A tryptophan on a helix is the landmark of this site. It sits among small residues, mostly alanines and a glycine, with an acidic loop on one side and a greasy patch on the other. The protein is CcmA, the ATP-binding protein of a heme ABC transporter, here from Salinisphaeraceae, and the sequence may be one domain of it. The binder is a nanobody, a single antibody domain that reaches its target mainly through three loops, CDR1, CDR2 and CDR3. Every structure and every outcome here is computed, not measured, so claims about binding are forecasts that still await an experiment.

The target sequence: MAWQCSSRRHGQRLRRPACLAGPSFGRAVHRDVLMSSPVMLTAEGLVITRGDRVLLRGFDLSVDPGERVHLKGPNGVGKSTLIKVLCGLRRAEEGRVCWHGTDIRHDPDSYERSLLYIGHENALNPDLSAVENLHSLQAILGCETEGVERALQDAGLKGRMHLPCRKLSAGQRRRAALSRLLSSRHPLWILDEPAAALDAAGRAWLEAMMLAHGEAGGAVLFSAHEPLAEAGCRVVELT

The starting nanobody: QVQLVESGGGLVQPGRSLRLSCAASGYEFAIPLMAWYRQAPGKQRELVASITYYGNTKYADSVKGRFTISRDNGKNTVYLQMNSLKPEDTAVYYCNVLGYNYWGQGTQVTVSS

Predicted complex (target, then binder):
Amino acid sequence: MAWQCSSRRHGQRLRRPACLAGPSFGRAVHRDVLMSSPVMLTAEGLVITRGDRVLLRGFDLSVDPGERVHLKGPNGVGKSTLIKVLCGLRRAEEGRVCWHGTDIRHDPDSYERSLLYIGHENALNPDLSAVENLHSLQAILGCETEGVERALQDAGLKGRMHLPCRKLSAGQRRRAALSRLLSSRHPLWILDEPAAALDAAGRAWLEAMMLAHGEAGGAVLFSAHEPLAEAGCRVVELT
Amino acid sequence: QVQLVESGGGLVQPGRSLRLSCAASGYEFAIPLMAWYRQAPGKQRELVASITYYGNTKYADSVKGRFTISRDNGKNTVYLQMNSLKPEDTAVYYCNVLGYNYWGQGTQVTVSS
């Protein structure tokens, strides 16, 4: 949340950080675009702590276009902390995170335009409707608010998007947060436990969205409590 | 439960055209990925074409330039326009949604003189 909010004065004019003019970005890439450096995101020698405890030491990661990367490990191993570091929401003690070879700290606005982060919590005010929540979020991020209602409808909230979020089920609230994926032009998705609270139909929907994003040349990095379809996902085990 | 209804199959002469459609119902979400597969007698089911919610398309090499996939997101309906049909296109054509999770019953396409 906060990471996406910090670029408010750039978001609306710079929504095109997906580096594409529209929904066909994957097609534009596959024939005539030079992909000589396919690596999108790297983590190099990260040392990550929680208080005095070292959670990860010397951690390396790369995420390439089209990949779906599953961060796997026991609760408390540092998945959410690592995700926040990869998003630039938290500093590692050592090492760096690079976007297309550039340290994200040196060009945070470019990275923010390329990243869609959805955290473990939905970040929804329970007294506001899904529409009101997402309009407020998009305004804070400097993103366009057009299409919020369509995305909510397409996430299965038709007829419910104007109810206070306290009236929604946990799964409906999660789908409201995930509706941002439907309007996304960001090449990189980082998703913290995105399937939490979803029933089988919602999980299948989420998996299909991640698959479609990968087929368009985008990349997904996610953590998951339950096994998602791991065919075609690269698993990174955290111990 | 998602239900899929395929239609538009039939018997046609080589060089002619058919348009297949598949309507998905029982699903309150816009479907992120819709596809057509086909299975000829004695062969494995193969991808013919796919299309994402965003309009990105993918085609098998054997049908490129002859087949066009399209969709109507508001109706959760996917179409396959099949031009310049060949006997090799004879197969049962299946609609697939949500990547790999749901399949239709299939519609027969037969191309023969």

Residues are numbered sequentially along each chain, so the nanobody numbers don't follow a standard antibody scheme.

The landmark is the target's Trp205. In the starting model, CDR1 gathers around it: the binder's Phe29 packs against Trp205, Ala155, Gly156, Arg175 and Gly202, while Pro32 touches Trp205, Ala208 and Met209. Between them, the backbone of Ala30 hydrogen-bonds with the backbone of the target's Asp154 and also to Trp205. CDR2 covers the neighboring surface. Its Tyr53 hydrogen-bonds to Asp154, its Tyr54 hydrogen-bonds to the backbone of Leu181 and packs on Leu182, and Thr52 and Asn56 rest on Ala212 and Ala216. CDR3 adds Leu98 against Ala208 and Tyr100, which hydrogen-bonds to Glu207. Each variant below carries one change to the running best, which at first is this starting design.

The first change is Phe29Pro, in CDR1. Our calculations indicate that it disfavors complex formation with the target, relative to the running best. Phe29 is the residue that fills the space between Trp205, Arg175 and the small residues around them. With proline there, the model finds no dependable placement, so no new contacts can be read. The likely reason is the loss of the large aromatic side chain. The starting design stays the running best.

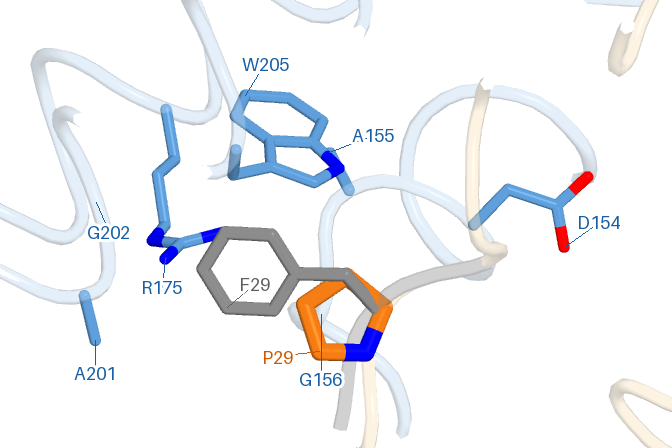
Close-up of Phe29Pro, with the old side chain in gray, the new one in orange and target residues including Phe29's neighbors Ala155, Arg175 and Trp205 in blue. Throughout, dashed lines are the polar contacts of just the one model drawn; the text counts only contacts that most of the models share.

Next door in CDR1 comes Glu28Gln. For this variant, we'd expect binding to be weaker than the running best's. Glu28 packs on the target's Gly156, with Arg175 also in this part of the site. Glutamine is close in size but carries no charge, and its variant yields no pose that can be trusted. A plausible reading is that the negative charge suits a surface that includes an arginine. The running best is unchanged.

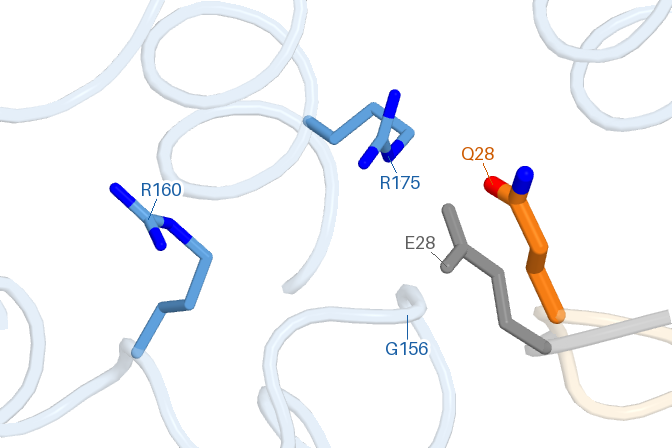
Close-up of Glu28Gln beside the target's Gly156, Arg160 and Arg175.

Phe29Gln returns to the Trp205 pocket with a polar side chain. It is a predicted loss for binding against the running best. The phenylalanine's packing on Ala155, Gly156, Arg175, Gly202 and Trp205 has no reliable replacement, since the model again fails to settle on a placement. Glutamine is flexible and polar where phenylalanine is aromatic and greasy, which probably explains the result. Phe29 is kept.

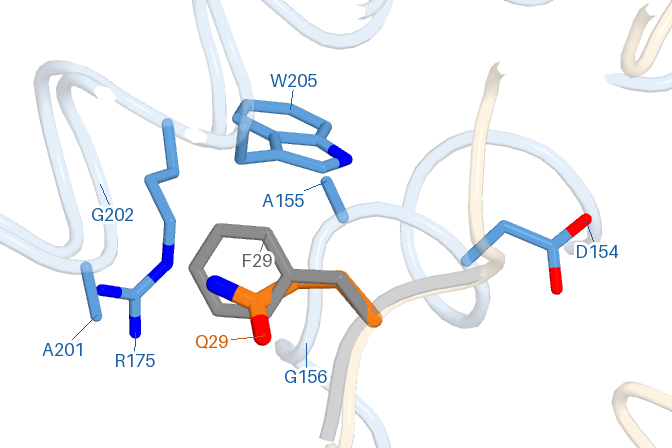
Close-up of Phe29Gln, with target residues including Asp154, Arg175 and Trp205.

Tyr27Phe, at the start of CDR1, removes only a hydroxyl group. Our calculations indicate that it is neutral toward complex formation with the target, compared with the running best. Tyr27 makes only marginal contact with the target's Ala201 and Trp205, and Phe27 makes none that lasts. Elsewhere, Leu98 picks up Ala204 while Phe29 loses Gly202. The hydroxyl seems to matter little here, as one would infer from a residue at the edge of the interface. The running best keeps its tyrosine.

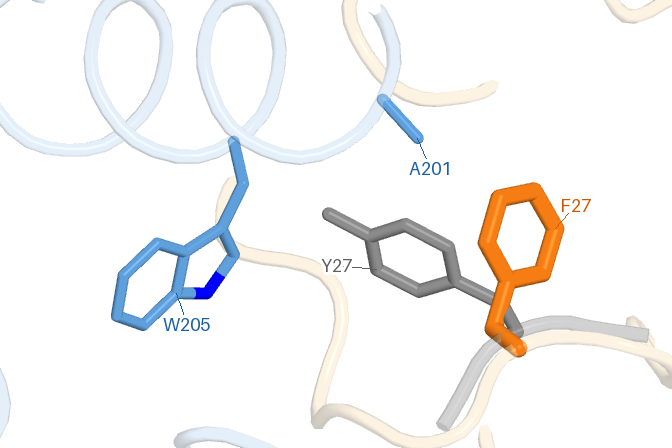
Close-up of Tyr27Phe near the target's Ala201 and Trp205.

Asn101Phe puts a large aromatic ring into CDR3. For this variant, we'd expect binding to be on par with the running best's. Asn101 has no steady contact with the target, and neither does the phenylalanine that replaces it. The one recorded shift is at a distance, where the binder's Leu33 lets go of the target's Leu211. A bulky ring evidently gains nothing if it finds no surface to cover. The change isn't carried forward.

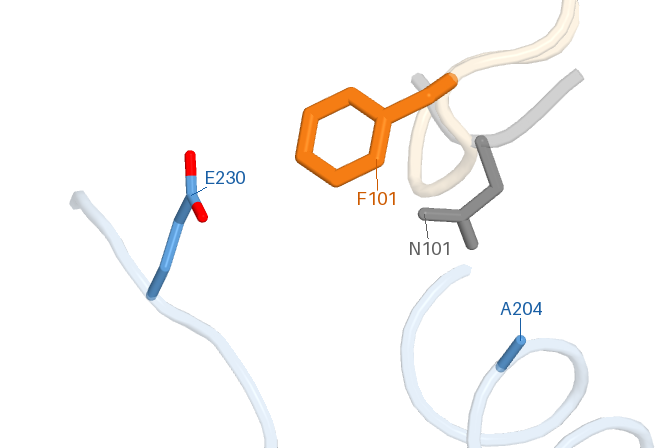
Close-up of Asn101Phe, with the target's Ala204 and Glu230.

Asn101Ser tries a small polar side chain at the same position. It is predicted to be binding-neutral against the running best. Serine, like asparagine, makes no steady contact with the target. Taken with the phenylalanine variant, this suggests that position 101 lies outside the working interface and tolerates side chains of very different size. Asparagine stays.

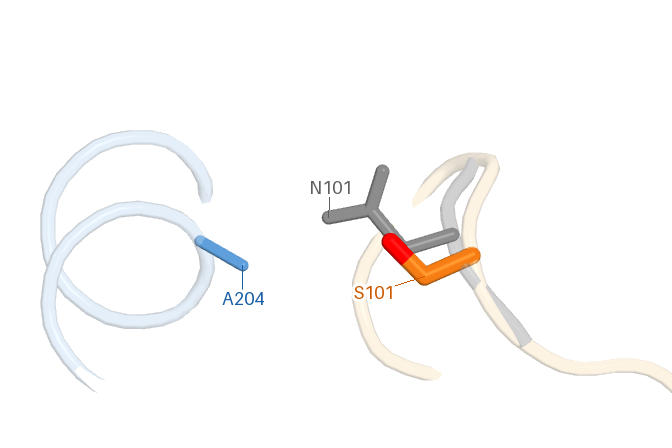
Close-up of Asn101Ser, with the target's Ala204.

Thr52Met moves to CDR2. Our calculations indicate that it disfavors complex formation with the target, relative to the running best. Thr52 is a small residue packed on the target's Ala212. Methionine is longer and greasier, and the model can't place its variant with confidence. The extra length may be hard to accommodate beside Ala212, though without a trustworthy pose that remains a guess. Threonine is kept for now.

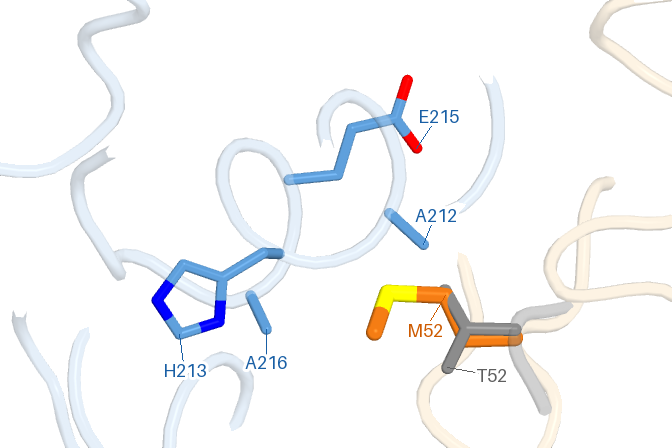
Close-up of Thr52Met, laid onto the earlier design's pose, with the target's Ala212, His213, Glu215 and Ala216.

Asn56Arg is also in CDR2. For this variant, we'd expect binding to be weaker than the running best's. Asn56 packs on the target's Ala216, a modest contact between a short polar side chain and a small residue. Arginine is much larger and positively charged, and again no reliable placement emerges. Its bulk is the simplest suspect. The running best still has asparagine here.

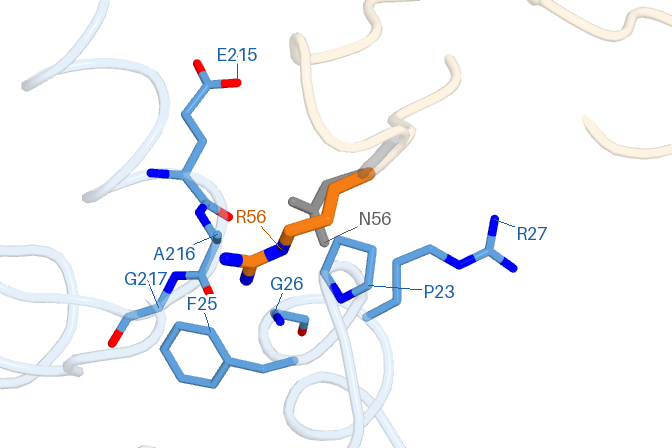
Close-up of Asn56Arg, laid onto the earlier design's pose, with target residues including Arg27, Glu215 and Ala216.

Tyr54Asn changes the CDR2 residue that reaches toward the target's leucines. It is a predicted loss for binding compared with the running best. Tyr54 hydrogen-bonds to the backbone of Leu181 and packs on Leu182. Asparagine could still form hydrogen bonds, but it is short and has no ring, and its variant has no dependable pose. The lost aromatic surface probably matters. Tyrosine remains.

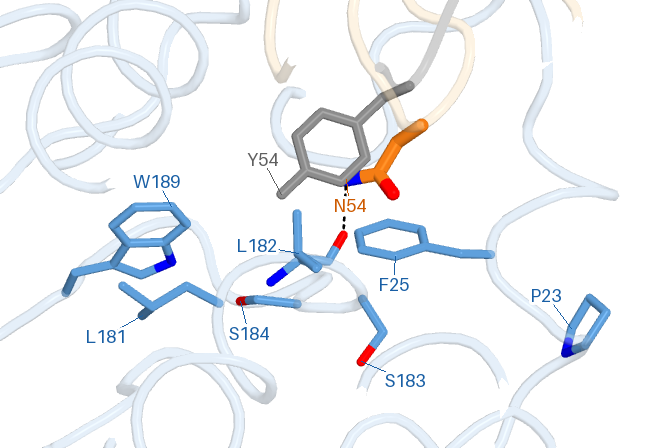
Close-up of Tyr54Asn, with target residues including Leu181, Leu182 and Trp189.

Tyr54Trp puts a larger aromatic side chain at that same position. Our calculations indicate that it favors complex formation with the target over the running best. The tryptophan packs on the target's Phe25, Trp189, Ala212 and His213, and its hydrogen bond now goes to the backbone of Leu182 in place of Leu181. A bigger ring system can cover more of this largely nonpolar patch, which fits both this result and the asparagine one. Tyr54Trp is carried forward and defines the new running best.

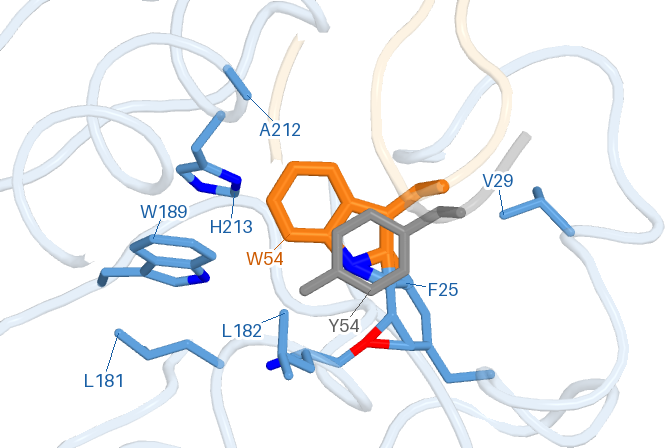
Close-up of Tyr54Trp, with target residues including Phe25, Leu182, Trp189 and His213.

Thr52Asn is made on that background. For this variant, we'd expect binding to be stronger than the running best's. Asn52 still packs on the target's Ala212, just as threonine does. The visible differences are at Trp54, which gains Met209 but gives up Ala212 and His213. That exchange doesn't clearly account for the improvement. What can be said is that asparagine, a compact polar residue, is accepted where the longer methionine is not. The running best now carries Tyr54Trp + Thr52Asn.

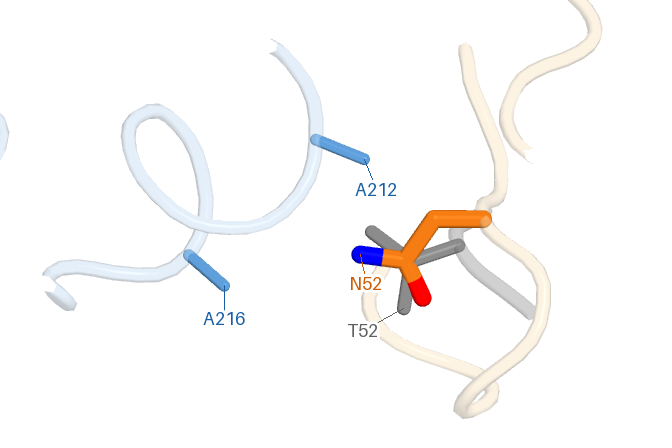
Close-up of Thr52Asn, with the target's Ala212 and Ala216.

Leu98Lys, in CDR3, replaces a greasy side chain with a positively charged one. It is a predicted gain for binding over the running best. In that design Leu98 only grazes the target's Ala208 and Leu211, whereas Lys98 forms a salt bridge with Glu215. Pairing opposite charges is the likely source of the benefit, at the cost of very little packing. Leu98Lys joins the running best.

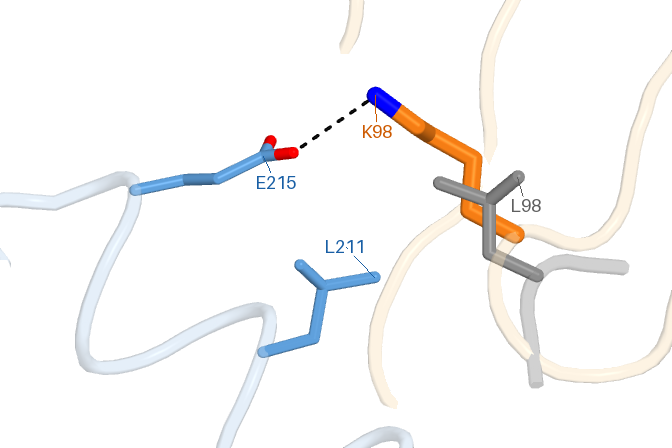
Close-up of Leu98Lys, with the target's Leu211 and Glu215.

Ala30Glu goes back to the middle of CDR1. Our calculations indicate that it strongly disfavors complex formation with the target, relative to the running best. Ala30 packs on the target's Asp154, and its backbone hydrogen-bonds with that residue's backbone and to Trp205. The glutamate variant has no confident placement, so the fate of those bonds is unknown. Adding a bulkier, negatively charged side chain next to an aspartate is a likely cause of the large drop. Alanine stays.

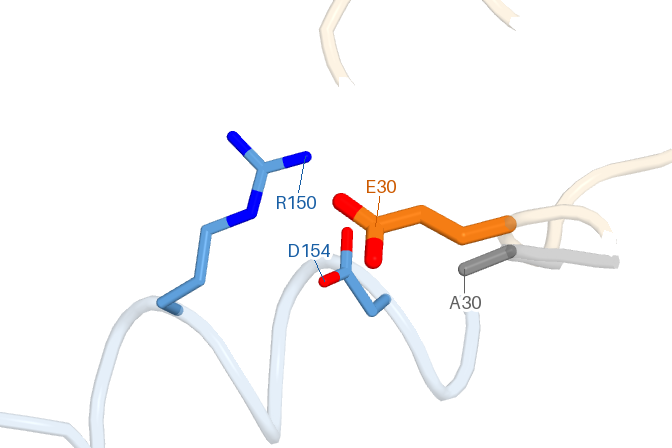
Close-up of Ala30Glu, laid onto the earlier design's pose, with the target's Arg150 and Asp154.

Tyr100Glu changes a CDR3 residue. For this variant, we'd expect binding to be on par with the running best's. In the running best, Tyr100 packs on the target's Ala204, Trp205 and Ala208, while Glu100 keeps only a faint touch on Ala204. Losing that much contact might be expected to hurt, and the contacts don't explain why it doesn't. The tyrosine is retained.

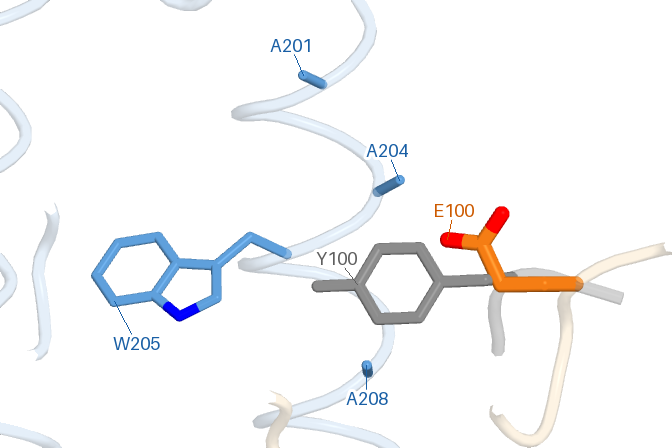
Close-up of Tyr100Glu, with the target's Ala201, Ala204, Trp205 and Ala208.

Lys58Arg swaps one positive side chain for another at the edge of CDR2. It is predicted to be binding-neutral against the running best. Lys58 packs on the target's Glu215 and hydrogen-bonds to its backbone, while Arg58 forms a salt bridge with the same residue. Both positive side chains can engage the glutamate, which probably explains the even result. Lysine stays.

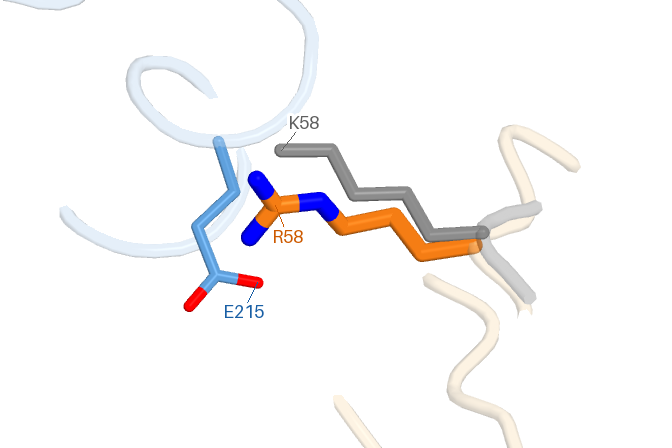
Close-up of Lys58Arg, with the target's Glu215.

Tyr53Thr shortens the CDR2 residue that faces Asp154. Our calculations indicate that it strongly disfavors complex formation with the target, relative to the running best. Tyr53 hydrogen-bonds to the target's Asp154 and packs on both Asp154 and Leu182, but Thr53 only brushes those two. The disturbance spreads: Leu33 loses Leu211, Asn56 loses Ala216, and Trp54 trades Met209 for Ala212 and His213. Threonine is probably too small to do the tyrosine's work. This change is not carried forward.

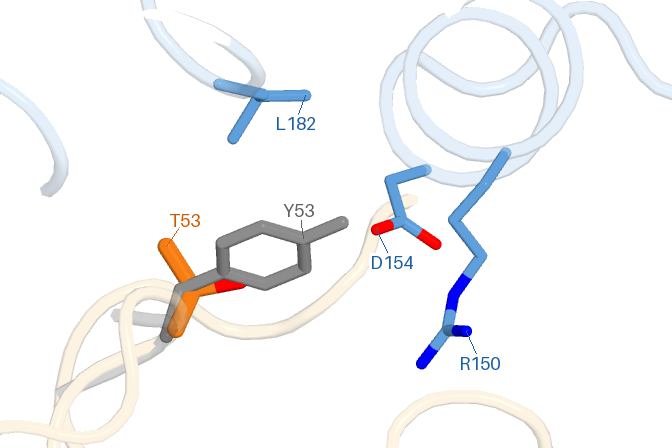
Close-up of Tyr53Thr, with the target's Arg150, Asp154 and Leu182.

The overall best is therefore the starting nanobody with Tyr54Trp + Thr52Asn + Leu98Lys, and its predicted binding is far better than the start's. Its interface is modelled with confidence, and it includes a salt bridge between the binder's Glu28 and the target's Arg175.

The final design: QVQLVESGGGLVQPGRSLRLSCAASGYEFAIPLMAWYRQAPGKQRELVASINYWGNTKYADSVKGRFTISRDNGKNTVYLQMNSLKPEDTAVYYCNVKGYNYWGQGTQVTVSS

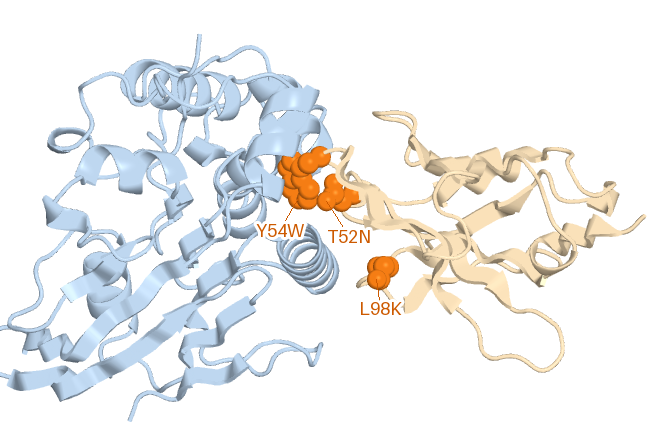
The whole final complex, with the target in pale blue, the binder in pale orange and the side chains that differ from the start as orange spheres.

What this target wants, as far as the predictions go, is a CDR1 that fits closely around Trp205. They favor an aromatic side chain at position 29, where both proline and glutamine lose, and a negative charge at 28, near Arg175. At 30 they favor a small residue, and a glutamate facing Asp154 is the thing to avoid.

In CDR2, they favor tyrosine at 53, to bond with Asp154 and cover Leu182, and a large aromatic at 54, where tryptophan does better than tyrosine and asparagine does worse. Position 52 suits a compact polar residue, with asparagine ahead of threonine and methionine behind, though the contacts leave the reason open. At 56, asparagine is preferred to a bulky arginine.

Glu215 rewards positive charge: lysine beats leucine at 98, and lysine and arginine do equally well at 58. Positions 27, 100 and 101 tolerate the changes tried, so they offer room for adjustment but little sign of a gain. Several of these preferences rest on a single substitution, and all of them remain predictions.